A minibinder against phosphohistidine phosphatase, mutation by mutation

The target, a phosphohistidine phosphatase from Pseudomonadota: MPVSFRRLFLLRHAEAGRPPGTGDHERPLSEQGRDDAASMGVYMAQAGLLPQMALVSTATRTRSTWELVQKALPQLVPALFEGRIYESTPEAILAAIRTTAAEHESLIVVGHNPGMHRLALHLIGRADRNAFARLHSDYPPGSLAVIDFEVDAWTGITEHGGTLERFATPASQSD

The starting binder, 73 residues long: MLTPEERRREMRRYFKLFLKKALRRFKRMGFTEEELRDFAKMARARYEKYKDGGKDQLEFYKSYALSDDEFDR

The predicted pose of the binder on its target:
Amino acid sequence: MPVSFRRLFLLRHAEAGRPPGTGDHERPLSEQGRDDAASMGVYMAQAGLLPQMALVSTATRTRSTWELVQKALPQLVPALFEGRIYESTPEAILAAIRTTAAEHESLIVVGHNPGMHRLALHLIGRADRNAFARLHSDYPPGSLAVIDFEVDAWTGITEHGGTLERFATPASQSD
Amino acid sequence: MLTPEERRREMRRYFKLFLKKALRRFKRMGFTEEELRDFAKMARARYEKYKDGGKDQLEFYKSYALSDDEFDR
């Protein structure tokens, strides 16, 4: 059986505010965060970065980020809203990824740092040196890491098994 | 719960470990000496910007520094 291609999108939720009386899970996106999320969606559509499935943390800020990204994409993307991704460890996020059915060749996760940041660095074994250094330095709100694997199923992704295809931040995506 | 002073001390400790570990990984991946210096400069600037307030930044440096990443062997 030929080795298949899997594309993982790791999207950190966009900038969030903290209005008085708001619990962490319910923090909304800031005005800047909404603009950044919408712009990331447009960027993804224009670059052909089209996930087939989404795993989205249940927090307001991750759901809102996903809604704004989805709005710009050319097709409706099925989404699962996962409490276990909310403010979770790299291990919990990876476990959620591994439950994704094999027919989905591309998957976006919309989640939180530091778990998303650490997971990205755990999975990457090959990368452009400039992009990898930038990723090590910072993973700003609304930023997207794209990691490619040559595996037959999501259960087959491994430590350092991925190639960083790109790392896009709100500040750099307009390039 | 850490005091502000204890947090700043832990941030410095774990940033140093993070930087050492990241530079070792980059060297194994073929980064040039100039690229290593450029990364270190960028990383220190980021550390200085956030050292007094970033709980997420502390957790990131600590998590990275303490991981059993096979790539670092």

The site was a mostly helical face of the target. One stretch presented P114, H117, R118 and L121, another presented R129, F132, A133, H136 and S137, and loops added D138, E159 and H160. The binder met this surface with three helices and a tail. F18, R25, F26 and M29 came from its first helix, E35, F39, M42 and R46 from the second, and E59, F60, S63 and Y64 from the third.

All structures and binding outcomes here were computed, not measured. Each design was made from the best one so far, called the reference, and compared with it.

The predicted consequence of F71D was stronger binding. In the binder's tail, F71 had rested against target H160, whereas the aspartate made no lasting contact with the target. The contacts did not explain the gain, though a charged side chain may suit an exposed tail better than a phenyl ring. F71D was carried forward.

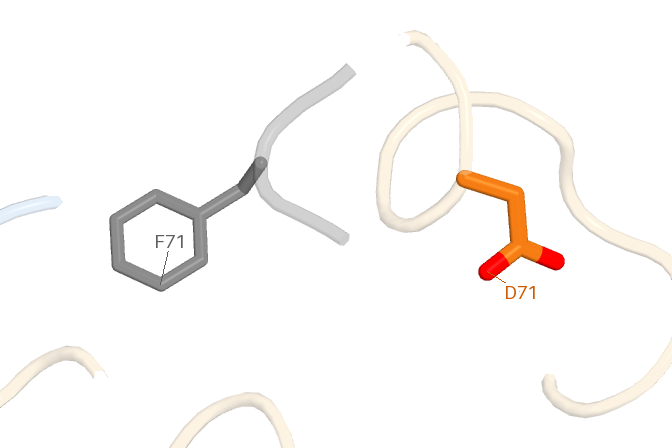
F71D, with the old binder superposed on the new pose and no target residue near enough to draw; close-ups show the old side chain in gray, the new in orange and target residues in blue. Each close-up shows one of several predicted models, with close polar atoms joined by dashes; the text follows the consensus of the predictions, so the two can differ.

M42N+D56M was computed to bind far more weakly than the reference. Binder M42 had lain across target A133 and S137, and the shorter, polar asparagine held neither. Nearby, binder F39 also came away from A133. In the third helix, D56 had only grazed target N113 and P114, and the methionine settled against N113. Loss of nonpolar cover around A133 seemed the likelier cause, but the two mutations were not tested apart. Neither was kept.

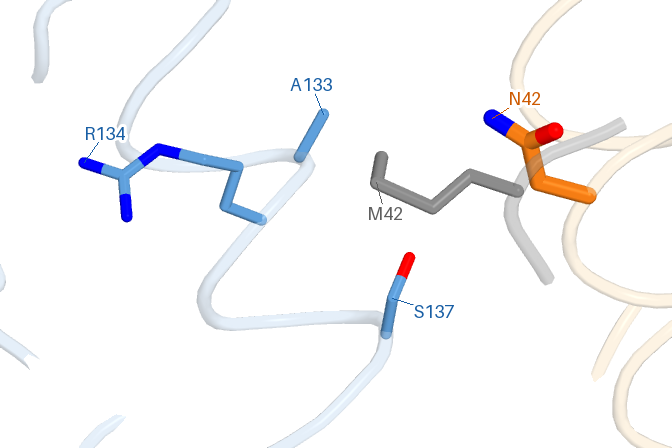
M42N, shown with target A133, R134 and S137.

With F26Y+A43N in place, the modelled binder fell far short of the reference. The tyrosine kept the contacts of F26 with target F132, A133 and H136, and N43, like the alanine, only brushed target S137. The losses were elsewhere: binder F39, M42 and Y64 parted from target H136, S137 and R118, respectively, while binder M29 picked up target R126. Extra bulk and polarity may have disturbed the fit of the helices, though neither mutation could be singled out.

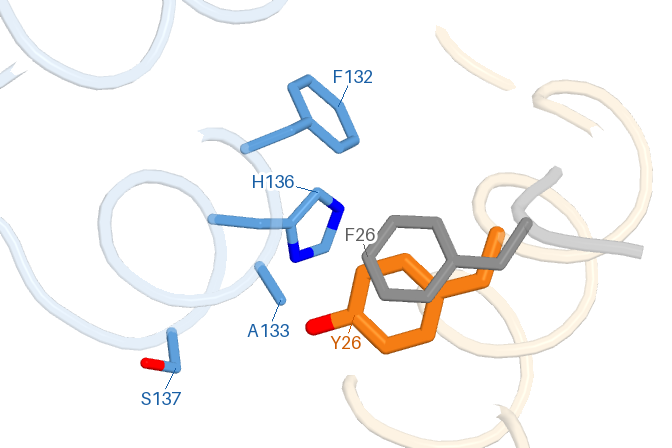
F26Y, shown with target F132, A133, H136 and S137.

F18N against the reference left the predicted advantage with the reference. The first-helix phenylalanine had leaned on target H136, which the asparagine scarcely reached. Binder A22 now met H136, but Y64 lost its hydrogen bond to that histidine, and both Y64 and S67 lost contact with target R118. I read this as a need for a large ring at position 18, to cover the imidazole and perhaps steady the third helix as well.

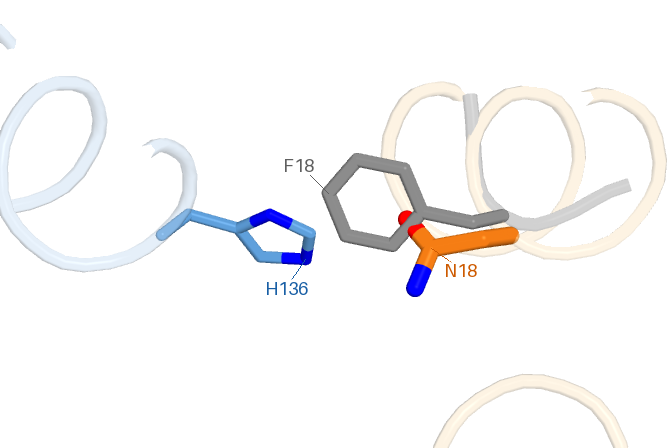
F18N, shown with target H136.

D56F resulted in weaker predicted binding. Where the aspartate had skimmed target N113 and P114, the phenylalanine sat against both, so the added contact did not account for the outcome. This loop may simply be better faced by a small polar side chain. The reference kept D56.

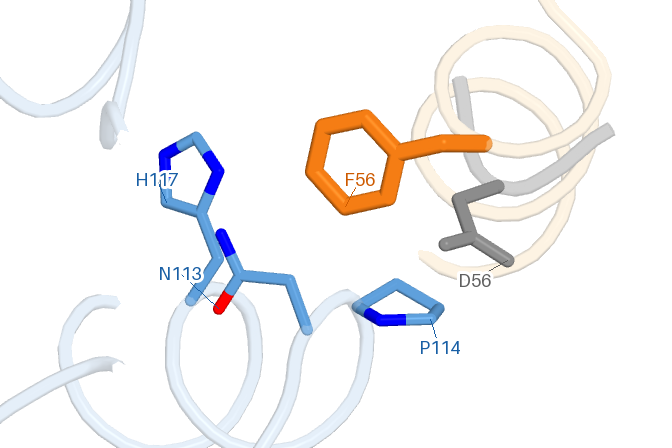
D56F, shown with target N113, P114 and H117.

For E35K+R46P, the computed binding was much weaker. These second-helix positions had each formed a salt bridge, E35 with target R129 and R46 with target D138, and both bridges disappeared. The lysine, now carrying the same charge as R129, only brushed target N130, while the proline still touched D138. Proline also lacks the amide hydrogen that a helix uses, so it may have distorted the backbone. Either the charge changes or the proline could have done the damage.

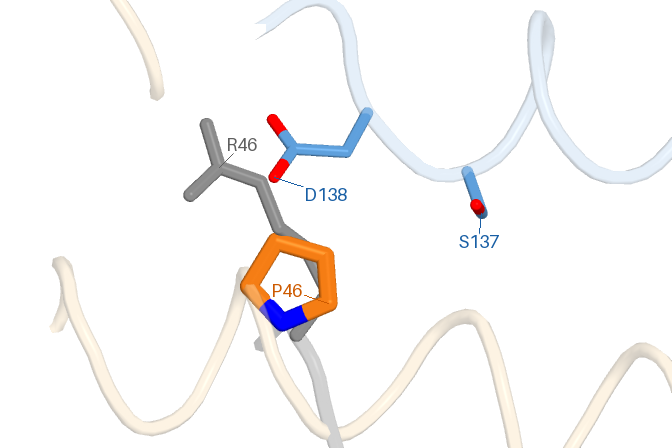
R46P, shown with target S137 and D138.

Carrying M29Y+M42F, the binder was predicted to underperform the reference by a wide margin. Y29 kept the methionine's contact with target F132, extended to R126 and A127, and hydrogen-bonded to the A127 backbone. F42 stayed on target S137 but lost A133. Neither the tyrosine's added reach nor a new salt bridge from binder D69 to target R118 rescued the design. Both replacements of M42 had now given up A133, suggesting that flexible methionine fitted there particularly well, although each had come with a second mutation.

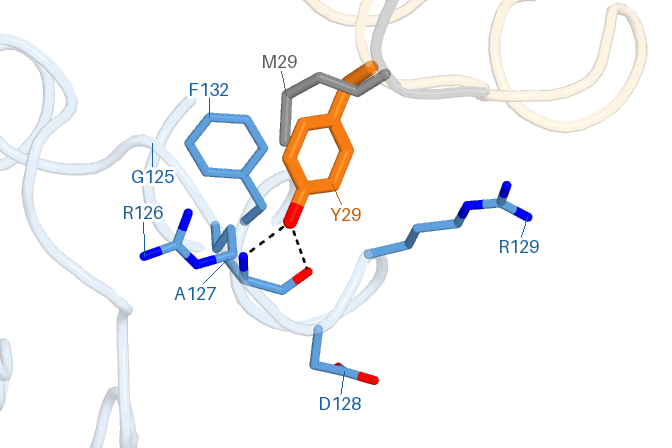
M29Y, shown with target G125, R126, A127, D128, R129 and F132.

Between A22L+F60Y and the reference, the prediction heavily favored the reference. Binder A22 had been just within reach of target H136, and F60 had lain against target H117, R118 and L121. The variant could not be placed reliably on the target, so there were no new contacts to interpret. Both mutations added volume, and either might have crowded the interface.

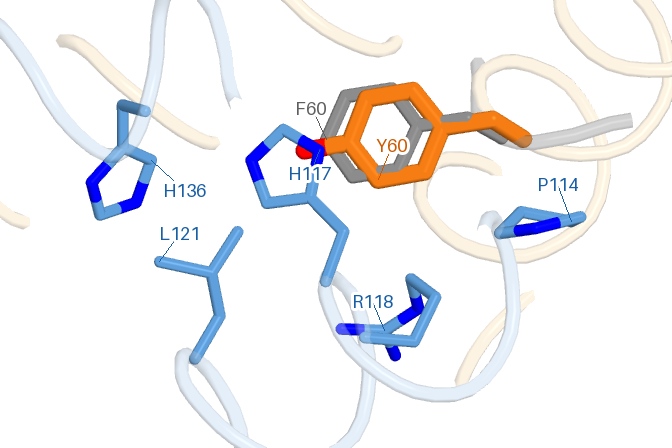
F60Y, with the variant superposed on the earlier design's pose, beside target P114, H117, R118, L121 and H136.

The consequence of F39I was a large loss of predicted binding. From the second helix, F39 had spanned target A133, H136 and S137, and with isoleucine no dependable binding mode emerged. Here a single mutation was responsible. Hydrophobicity alone was apparently not enough, and the shorter, beta-branched side chain probably could not replace the reach and flat face of the ring.

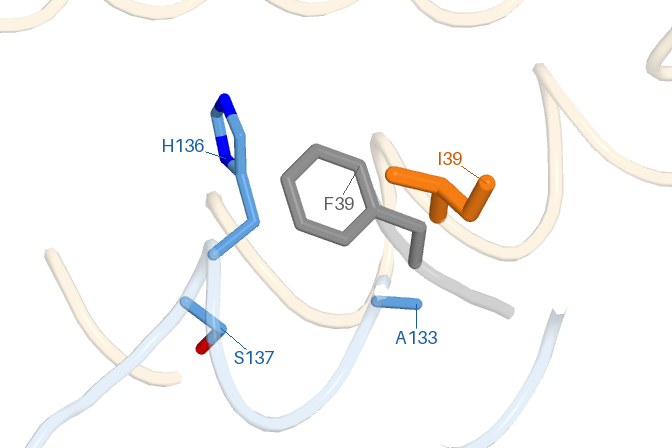
F39I, shown with target A133, H136 and S137.

R46V was computed to bind more tightly. The valine gave up the arginine's salt bridge to target D138 but stayed in contact with both S137 and D138. The aspartate found other partners on the binder, a salt bridge from K49 and a hydrogen bond from Y50. Farther off, binder R25 gained target H136, while S63 and S67 lost contacts with target R118. A compact side chain may have let the neighbors reach D138 without the backbone cost of proline. The reference became F71D+R46V.

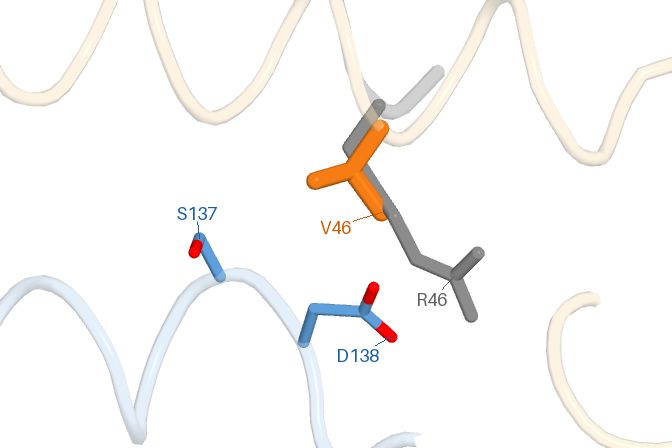
R46V, shown with target S137 and D138.

With Y50V+D56S in place, the binder was predicted to roughly match the reference. V50 no longer reached target D138, and the salt bridge from binder K49 went too. In this reference D56 had paired with target R12 while lying near the like charge of target E87; the serine instead hydrogen-bonded to the backbone of target N113. Either these polar contacts were worth little, or the gains and losses cancelled. The reference was unchanged.

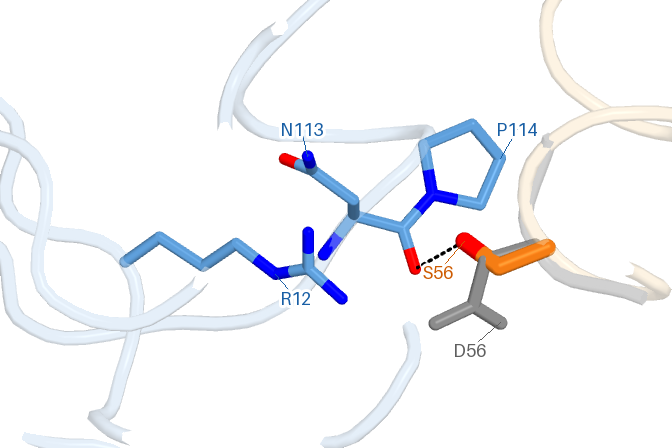
D56S, shown with target R12, N113 and P114.

R25I+F26Y against the reference was close to a tie in predicted binding. R25 had hydrogen-bonded to target H160 and the backbones of L121 and I124, and had lain along F132 and H136. Isoleucine kept none of this. Y26 held target F132 and H136, lost A133 and added a hydrogen bond to H136, while binder R73 took up H160. The new bonds may have compensated, or R25 may have mattered less than it looked. Neither mutation was kept, but tyrosine could evidently be accommodated at 26, which cast suspicion on A43N in the earlier pair.

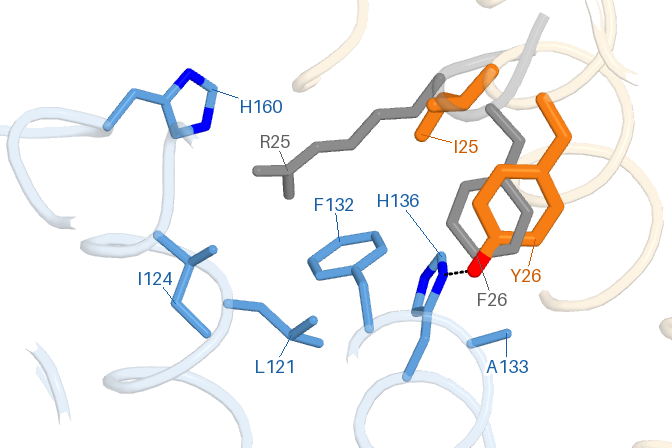
R25I+F26Y, shown with target L121, I124, F132, A133, H136 and H160.

A22Y+F26H led to severely weakened binding in the prediction, and the variant had no trustworthy position on the target. In the reference, A22 had sat at the edge of target H136 and F26 had covered F132, A133 and H136. Both designs that enlarged residue 22 had now behaved this way, hinting at little spare room there. A more polar histidine on the nonpolar patch under F26 could also have been responsible.

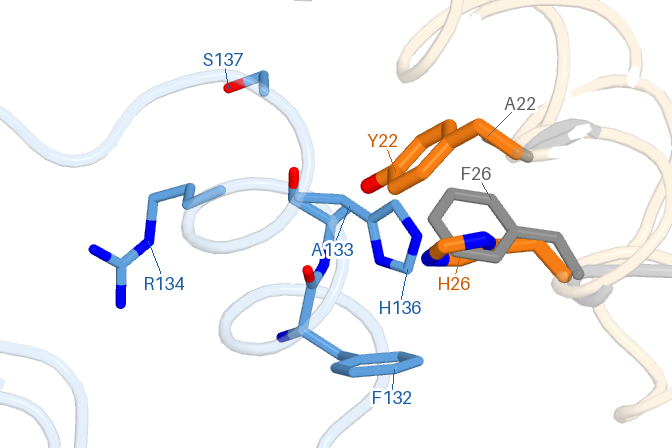
A22Y+F26H, with the variant superposed on the earlier design's pose, beside target F132, A133, R134, H136 and S137.

For E70D, the computed binding was essentially unaltered. Shortening this tail residue left a negative charge near target E159, as before. Binder S67 regained its hydrogen bond to target R118, with no evident benefit, and the reference kept E70.

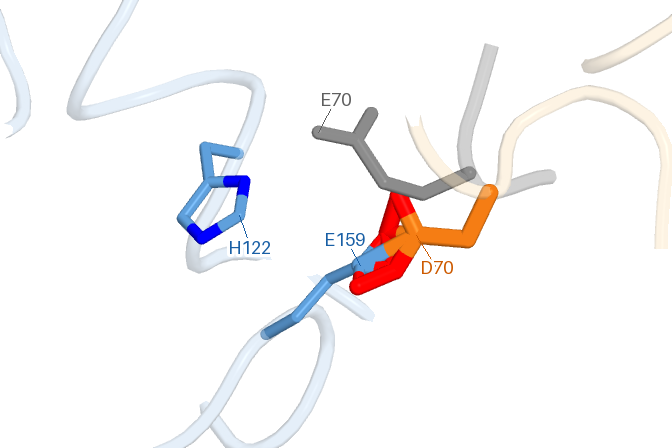
E70D, shown with target H122 and E159.

With R7F+F18Y in place, the binder was predicted to outbind the reference. Position 7 had no persistent contact with the target before or after. Y18 kept a ring against target H136 and added hydrogen bonds to that residue's side chain and backbone. Binder Q57, D69 and E70 also gained hydrogen bonds, to the target's S137 backbone, H122 and H160, respectively, while binder R25 left H136. The tyrosine was the more plausible source of the gain, offering a polar group with the reach that asparagine had lacked, but an indirect effect of R7F could not be excluded. Both mutations were carried forward.

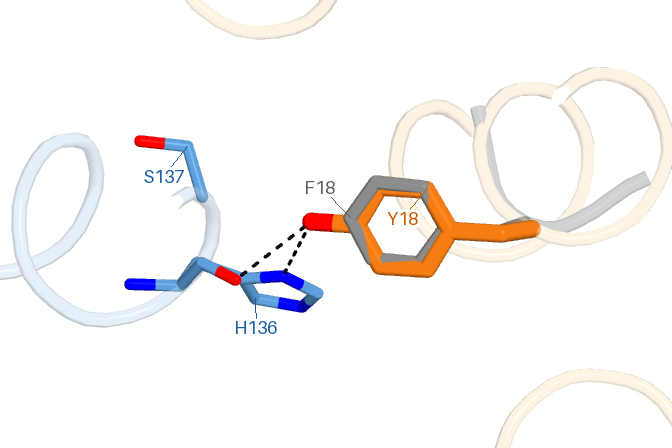
F18Y, shown with target H136 and S137.

F60Y against the new reference came out about even in predicted binding. The ring stayed on target H117, R118 and L121, and the tyrosine added hydrogen bonds to the side chain and backbone of H136. Meanwhile binder R25 lost its hydrogen bonds to target L121, I124 and H160, so one set may have been traded for another. F60 was retained. The tolerance of F60Y alone pointed to A22L as the trouble in A22L+F60Y, although the background had since changed.

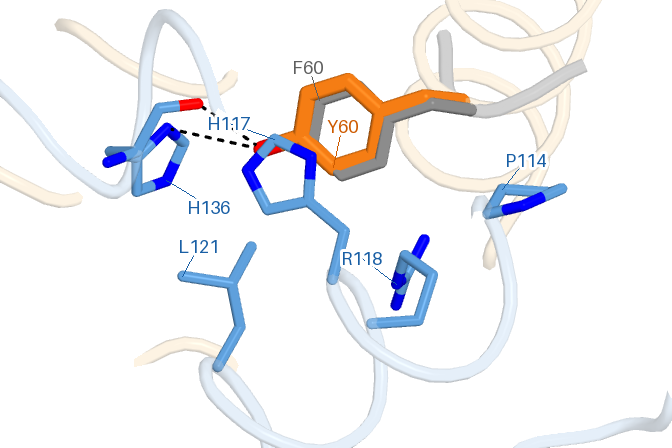
F60Y, shown with target P114, H117, R118, L121 and H136.

The best design overall was R7F+F18Y+R46V+F71D, which had a confidently modelled interface and was predicted to bind far better than the start. Its sequence was: MLTPEEFRREMRRYFKLYLKKALRRFKRMGFTEEELRDFAKMARAVYEKYKDGGKDQLEFYKSYALSDDEDDR

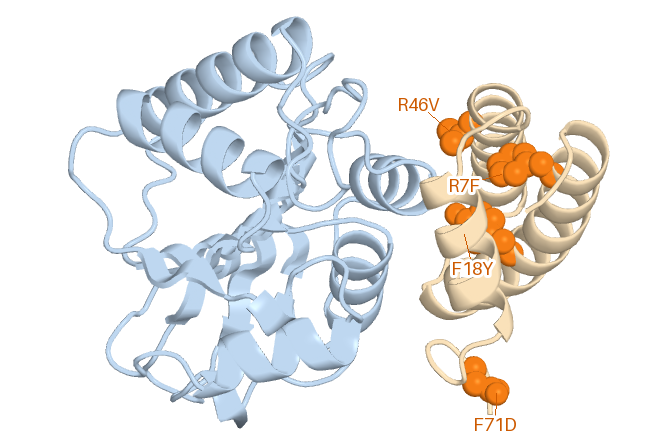
The whole final complex, with the target in pale blue, the binder in pale orange and the side chains that differ from the start as orange spheres.

Taken together, the predictions favored a binder that surrounded target H136, and the neighboring F132, A133 and S137, with aromatic side chains. The clearest needs were phenylalanine at binder position 39 and a ring at 18, where the best design had a hydrogen-bonding tyrosine. Phenylalanine served at 26 and 60, with tyrosine tolerated at 60 and, in one pairing, at 26. Binder Y64 completed this group but was never varied. Paired mutations suggested keeping methionine at 42 and alanine at 22 and 43.

Around that center, the predictions preferred a compact valine at 46, with binder K49 and Y50 engaging target D138, a small polar residue at 56, and aspartate over phenylalanine at 71. Positions 25, 50 and 70 appeared more forgiving. The changes to avoid were removing the rings at 18 or 39 and putting a large hydrophobic group at 56. On the less certain evidence of paired mutations, the predictions also disfavored bulk at 22, proline in the second helix and a positive charge facing target R129.